# Designing a minibinder against an Asgard glycine radical domain-containing protein

The binder covered a surface of helices, a strand edge and an adjoining loop on its target, a glycine radical domain-containing protein from the Asgard group. All structures and binding outcomes here were predicted by computation, and none was measured.

Target sequence: MERPDYSALADILEEMNKEGGFRASILARDDGLLMASAASPTTNREVVAAMSGYVASTVERMRDELGLGQLRDITVRCYEGKAVFKKVPGTRQPFILAALMPKRIRYHARAIGKAATKIRHLMK

Starting binder, 89 residues: SNKGRDVIENDADADEQRRKAIKIQLKAPRDHIADPKNSPKSKIGDAKTFLKLAKSNIENAKDPKTKEKFKKIYKEAEEELKKLEKEAQ

Computed backbone of the complex, before any changes:
């Protein structure tokens, strides 16, 4: 399982971007390792991946302290855009699927959920 | 494959991406610690978050020299955390 077909990951991310209207997407390990991305060259994909790990770790502490149960996703809404970070289960270590999009995108869950399912099956 | 796509190709590529991730992740606690307005307790939280991520990157890196470099970074951050914990008492 160490070397699945990672080219398929990029295909999944591209399809997700097209379906959801996302500007960029990445798949990372929960410690910030960039595994795959589909984004324009102007997106700093390494930063998105590294920050995905940092954000997820912080929110995991928060949801545990608050008794909210298992983390599903994180939505960050800003004046210039929106980012969604979805936790995807892995065999040993979870992945984080992140999507960057214009704030006008209101319904991101279907596209992201479908991609997460495909990634989970590819990476098990 | 096109210009907007990227995937990890091998262990060396993965270790290089881990190196970049650690560098990016370390910036936040360094900036937070350097700001005297931030409380020692909040600085401790940032340091602990970084140490957790760095430990995972050490454990998963493949190249021994890369692991050694990450362990050095980890040790330096751990010493900073101990200093912060003393200041918070």
């Amino acid at each position: 399982m160490e070397r699945p077909d990672y080219s398929a990951l990029a295909d999944i991310l591209e399809e997700m971007n097209k379906e959801g209207g996302f500007r960029a997407s990445i798949l990372a390990r929960d410690d910030g390792l960039l595994m795959a991305s589909a984004a324009s060259p102007t997106t700093n994909r390494e930063v998105v991946a590294a920050m995905s790990g940092y954000v997820a770790s912080t929110v995991e502490r928060m949801r545990d302290e608050l008794g909210l149960g298992q983390l599903r996703d994180i939505t960050v809404r800003c004046y210039e855009g929106k980012a969604v970070f979805k936790k995807v289960p892995g065999t040993r270590q979870p992945f984080i699927l992140a999507a960057l999009m214009p704030k006008r995108i209101r319904y991101h869950a279907r596209a992201i959920g479908k991609a997460a399912t495909k990634i989970r099956h590819l990476m098990k | 494959s096109n210009k907007g796509r990227d995937v990890i190709e091998n262990d060396a590529d993965a270790d290089e991406q881990r190196r970049k991730a650690i560098k990016i992740q370390l910036k936040a606690p360094r900036d937070h610690i350097a700001d005297p307005k931030n409380s020692p307790k909040s600085k401790i939280g940032d340091a602990k978050t970084f140490l957790k991520l760095a430990k995972s990157n050490i454990e998963n890196a493949k190249d021994p020299k890369t692991k050694e470099k990450f362990k050095k970074i980890y040790k330096e951050a751990e010493e900073e955390l101990k200093k912060l914990e003393k200041e918070a008492q």

In the starting model, a short binder strand and the loop after it paired with the target's backbone at Met35, Ser37 and Ala39. Two binder helices covered the target loop from Asp31 to Leu34 and the target helix carrying Glu46, Ala50 and Tyr54. Each mutation was made in the binder, on the best design so far, and compared with that design.

## 1. Leu53 to Trp

Bearing Leu53 to Trp, the binder was predicted to bind less strongly than the starting design. Leu53, in the second helix, had packed against target Asp31, Gly53 and Tyr54. The variant could not be placed reliably, perhaps because the indole ring was too bulky for that space.

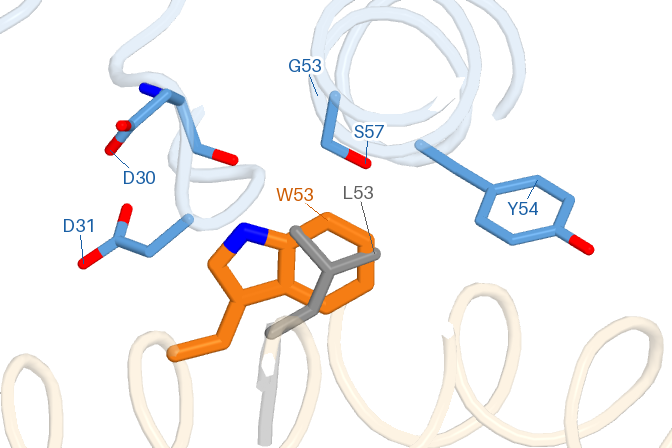
Leu53 to Trp, with the old side chain in gray, the new one in orange, and target Asp30, Asp31, Gly53, Tyr54 and Ser57 in blue. Here and below, any dashes link polar atoms that lie close in one sampled model; a bond that most other predictions lack is treated as absent in the text.

## 2. Leu53 to Tyr

Were the binder to take on Leu53 to Tyr, the expected result would be a large loss of binding. Again no dependable pose emerged. Both aromatic replacements had fared poorly, suggesting that the surface around target Gly53 suited a smaller, aliphatic side chain.

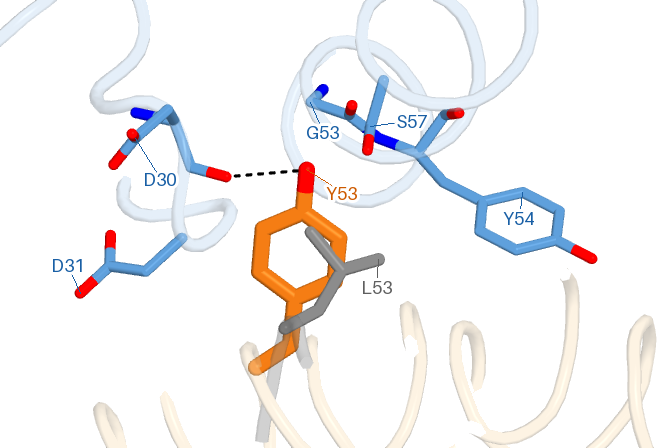
Leu53 to Tyr beside target Asp31, Gly53 and Tyr54.

## 3. Arg18 to Tyr

The Arg18 to Tyr design behaved in prediction as a severely compromised binder. Arg18, in the first helix, had formed a salt bridge with target Asp31 and rested on target Leu33. The variant's placement was uncertain, plausibly because tyrosine lacks the positive charge for that bridge.

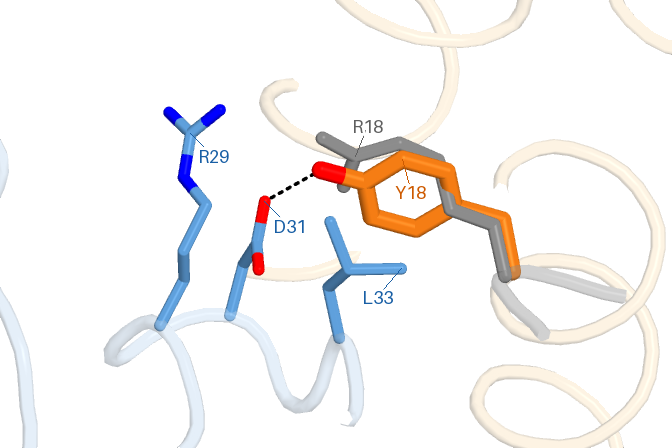
Arg18 to Tyr with target Arg29, Asp31 and Leu33.

## 4. Asp11 to Tyr

What Asp11 to Tyr did to predicted binding was reduce it sharply. Asp11, in the first helix, had only grazed target Arg3, and the variant gave no trustworthy pose. So slight a contact did not explain the loss.

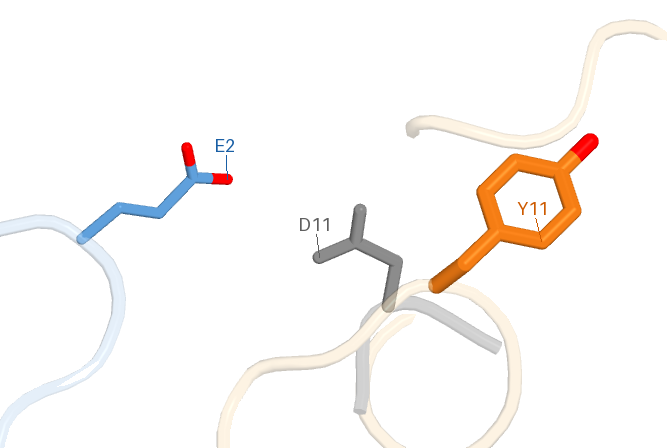
Asp11 to Tyr near target Glu2, with the variant laid onto the earlier design's pose.

## 5. Arg18 to Glu

For Arg18 to Glu, the computed verdict was strongly detrimental. The complex could not be modelled with confidence. Reversing the charge probably turned an attraction to target Asp31 into repulsion.

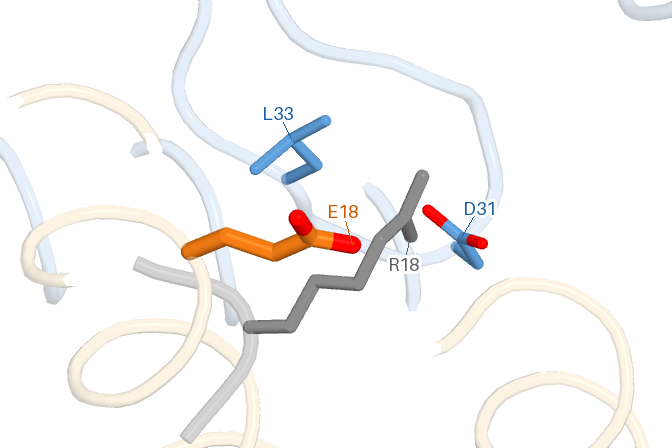
Arg18 to Glu near target Asp31 and Leu33, with the variant laid onto the earlier design's pose.

## 6. Gln17 to Ala

For the Gln17 to Ala design, the predicted strength of binding shrank greatly. Gln17, in the first helix, had lain against target Leu34. No reliable arrangement was found with alanine, whose methyl group may have been too short to cover that leucine.

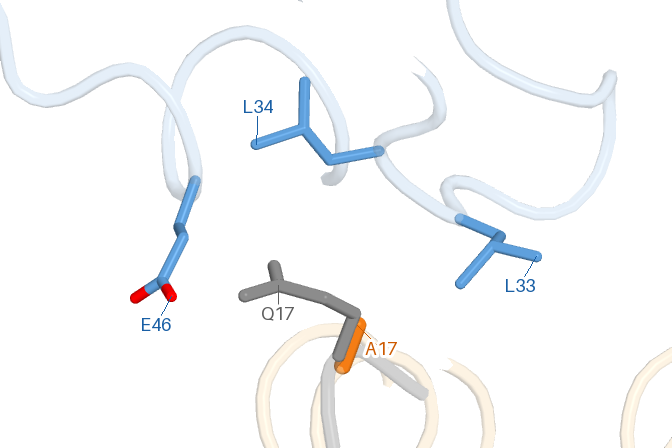
Gln17 to Ala with target Leu33, Leu34 and Glu46.

## 7. Asn57 to Gln

Carrying Asn57 to Gln, the binder was expected to bind more weakly. Asn57, in the second helix, had packed against target Asp31 and hydrogen-bonded to its backbone. The variant's position remained unresolved. Glutamine keeps the amide but adds a methylene, so the bond may have depended on the shorter reach.

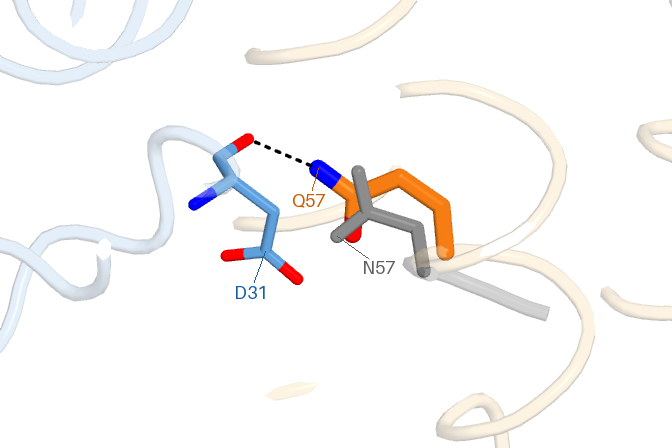
Asn57 to Gln beside target Asp31.

## 8. Gly4 to Ile

Taking on Gly4 to Ile resulted in a predicted loss of binding. Gly4, in the strand, had shared a backbone hydrogen bond with target Ala39. The pose shifted, and isoleucine instead met target Tyr6, Leu9, Leu122 and Met123.

Binder Glu9 gained a salt bridge to target Arg29, while binder Arg5 lost contacts with target Ser7, Ala10 and Asp11. The new packing apparently did not make up for disturbing the strand.

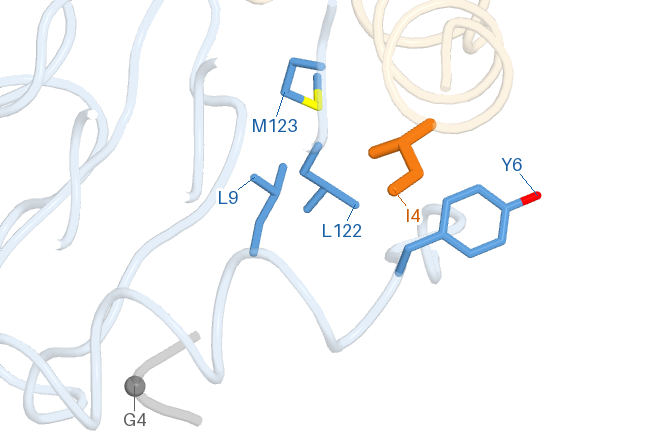
Gly4 to Ile with target Tyr6, Leu9, Leu122 and Met123, with the old binder laid onto the new pose.

## 9. Lys52 to Phe

The Lys52 to Phe design was modelled as a much poorer binder. Lys52, in the second helix, had hardly reached target Ser57, and the variant had no convincing placement. The contacts left this result unexplained.

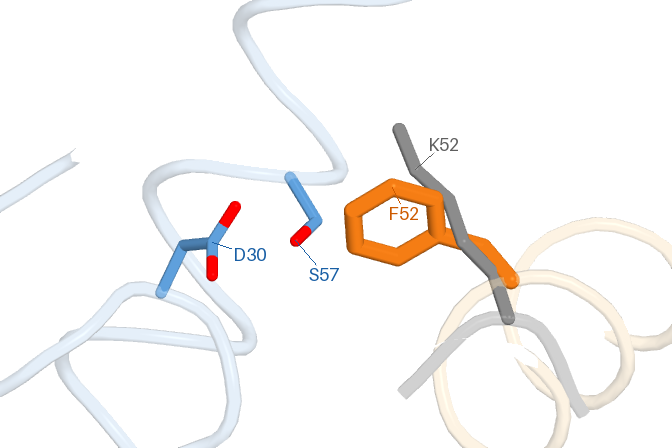
Lys52 to Phe near target Asp30 and Ser57.

## 10. Pro29 to Tyr

The effect of Pro29 to Tyr on predicted binding was to improve it, and the mutation was carried forward. Pro29, in the first helix, had packed against target Tyr54. The new tyrosine only brushed that ring, although binder Asp46 gained packing against it. Removing proline, which lacks a backbone amide hydrogen, may have helped the helix settle; direct contact did not explain the gain.

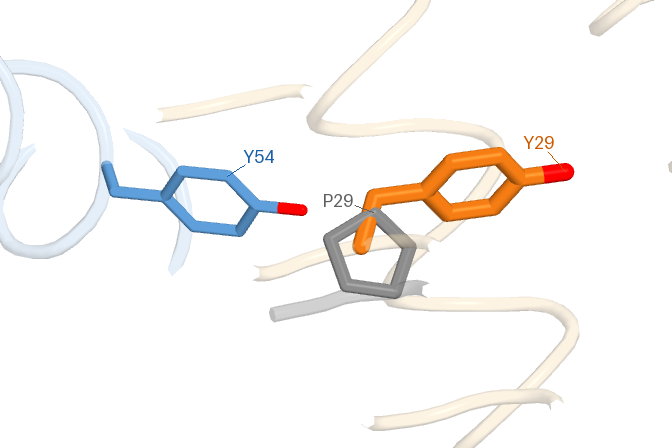
Pro29 to Tyr beside target Tyr54.

## 11. Ile24 to Val

The computed verdict on Ile24 to Val was that it mattered little, so isoleucine stayed. From the first helix, Ile24 had touched target Glu46, Val47 and Ala50, whereas valine touched Ala50 and Met51. One branched hydrophobic residue seemed to serve about as well as the other.

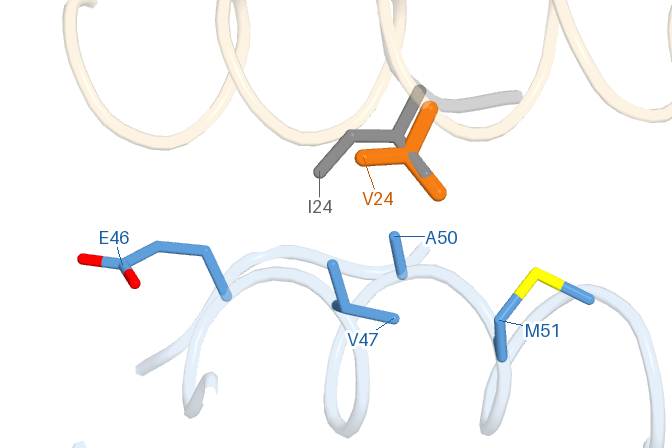
Ile24 to Val with target Glu46, Val47, Ala50 and Met51.

## 12. Lys3 to Tyr

With Lys3 to Tyr, the predicted strength of binding grew, making this the best design so far. Lys3, in the loop before the strand, had scarcely touched target Ala39. Tyrosine packed against target Glu14, Asn17, Lys18, Ala38 and Ala39 and hydrogen-bonded to the backbone of target Phe22. A broad ring with a polar tip probably suited this partly polar patch.

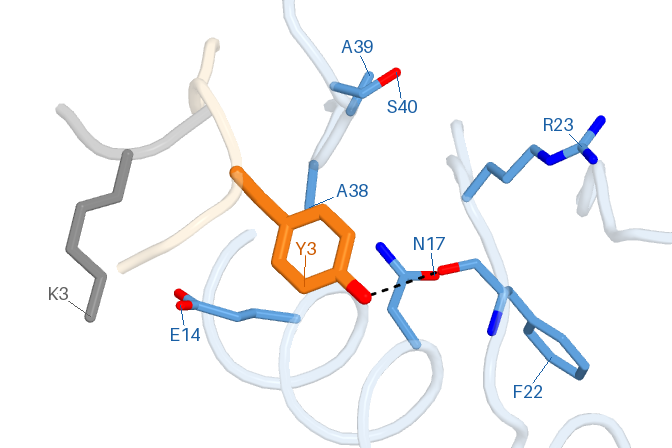
Lys3 to Tyr among target Glu14, Asn17, Phe22, Ala38 and Ala39, with the old binder laid onto the new pose.

## 13. Thr49 to Trp

Bearing Thr49 to Trp, the binder was predicted to bind less strongly. Thr49, in the second helix, had rested on target Tyr54 and hydrogen-bonded to target Arg61. Tryptophan kept the packing but lost the bond, and binder Arg5 and Lys20 also lost contacts. These losses seemingly outweighed new packing by binder Val7 and Ala21.

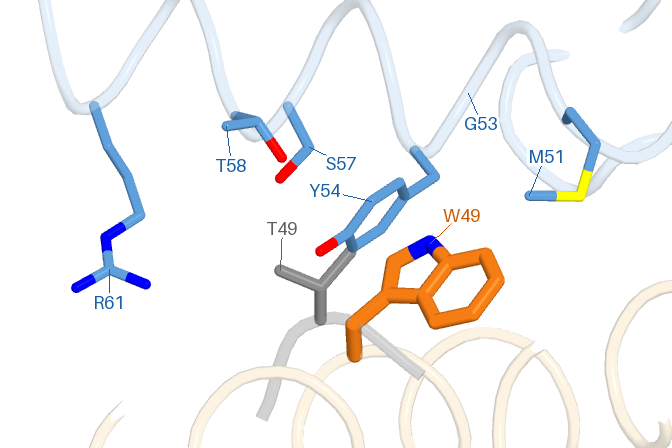
Thr49 to Trp with target Tyr54, Ser57, Thr58 and Arg61.

## 14. Asp6 to Phe

Adopting Asp6 to Phe brought a predicted improvement in binding, and the mutation was kept. Asp6, in the strand, had paired with the backbone of target Ser37 but held a negative charge near target Glu46. Phenylalanine preserved the pairing and packed against target Leu34, Met35 and Arg45. Both relief of repulsion and added hydrophobic contact may have contributed.

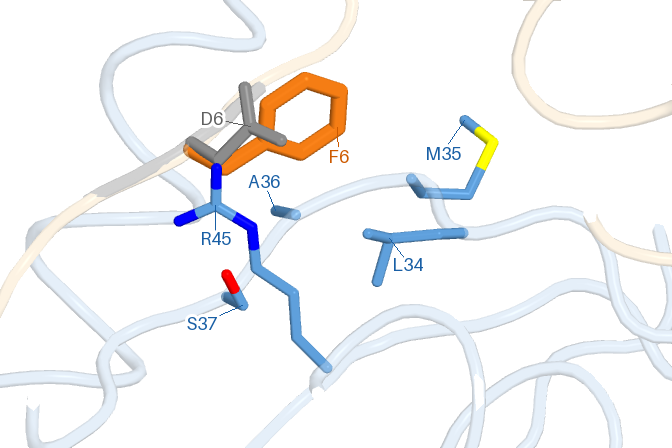
Asp6 to Phe with target Leu34, Met35, Ser37 and Arg45.

## 15. Phe6 to Leu

The Phe6 to Leu design behaved in the model as a far weaker binder than the best design so far. Leucine retained a hydrogen bond to target Ser37 and packing on target Leu34, but no longer packed against Met35 or Arg45. Binder Tyr3 also lost its contacts with target Glu14, Asn17 and Phe22. Despite a few new contacts nearby, this suggested that the ring had helped seat the whole segment.

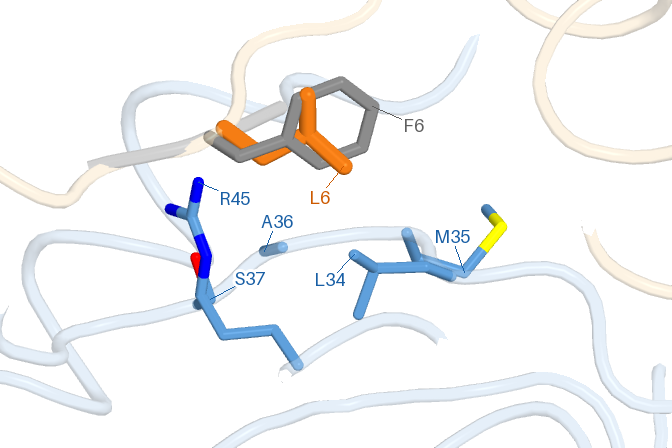
Phe6 to Leu with target Leu34, Met35, Ser37 and Arg45.

## 16. Asp46 to Asn

What Asp46 to Asn did to computed binding was essentially nothing, and aspartate was retained. At this second-helix position, both residues packed against and hydrogen-bonded to target Tyr54, so the charge appeared dispensable.

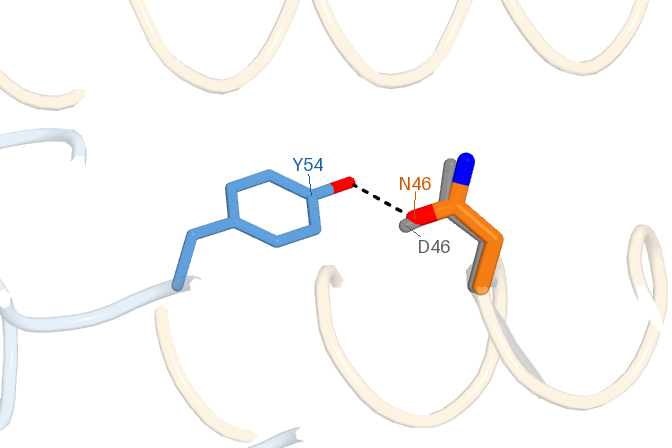
Asp46 to Asn beside target Tyr54.

## 17. Ala28 to Val

Ala28 to Val was judged inconsequential for predicted binding and was not kept. Ala28, in the first helix, had made only marginal contact with target Met51. Valine packed against both Met51 and Tyr54 of the target, but the added contact brought no evident benefit.

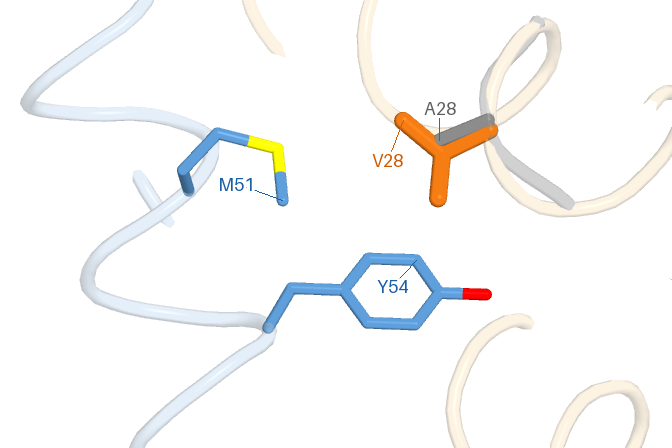
Ala28 to Val with target Met51 and Tyr54.

## 18. Asn60 to His

For the Asn60 to His design, predicted binding persisted at about the same strength, so asparagine stayed. Asn60, in the second helix, had skimmed target Arg29 and Asp31. Histidine packed against and hydrogen-bonded to Arg29, but binder Ala14 lost its packing on target Leu33, possibly offsetting the gain.

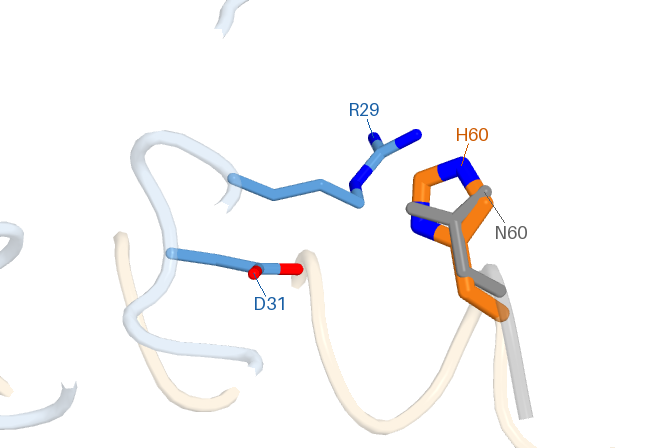
Asn60 to His near target Arg29 and Asp31.

## 19. Arg18 to Val

Carrying Arg18 to Val, the binder was expected to bind less strongly. Valine kept the packing on target Leu33 and removed a positive charge from beside target Arg29, but gave up the salt bridge to target Asp31. All three replacements of Arg18 lacked the charge for that bridge, making it a likely common cause of their losses.

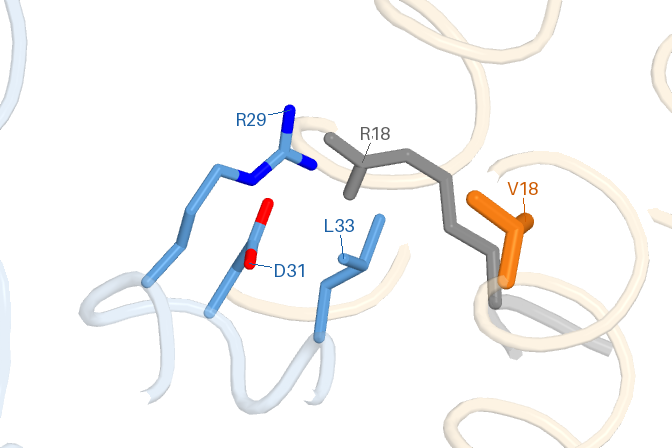
Arg18 to Val with target Arg29, Asp31 and Leu33.

## The final design

The best design overall was design 14, which combined Pro29 to Tyr, Lys3 to Tyr and Asp6 to Phe. It was predicted to bind far better than the starting design, and its interface was modelled with confidence.

Final sequence: SNYGRFVIENDADADEQRRKAIKIQLKAYRDHIADPKNSPKSKIGDAKTFLKLAKSNIENAKDPKTKEKFKKIYKEAEEELKKLEKEAQ

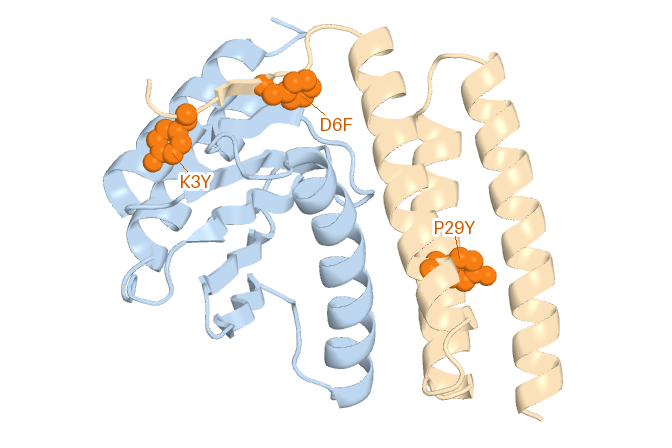
The final complex, with the target in pale blue, the binder in pale orange and the side chains that differ from the start as orange spheres.

## What the predictions favored

Along the target's strand edge, the predictions favored intact backbone pairing supported by aromatic side chains. Binder Tyr3 supplied a ring and a hydrogen bond near target Glu14, Asn17 and Phe22, while binder Phe6 covered target Leu34, Met35 and Arg45. Aspartate and leucine were poorer at position 6, as was isoleucine in place of Gly4.

Around target Asp31 and its loop, they favored a positive charge at binder position 18, the short amide of Asn57 and the aliphatic Leu53, with binder Gln17 reaching target Leu34. Near target Tyr54, they preferred tyrosine to proline at binder position 29, and the small, polar threonine to tryptophan at 49. Binder positions 24, 28, 46 and 60 tolerated the modest changes tried, without gain.

The predictions argued against removing the charge of binder Arg18, trimming Gln17, lengthening Asn57 or adding aromatic rings indiscriminately, since those tried at binder positions 11, 18, 49, 52 and 53 all lowered predicted binding. Added bulk was best supported where it reached more of the target while leaving the backbone pairing in place.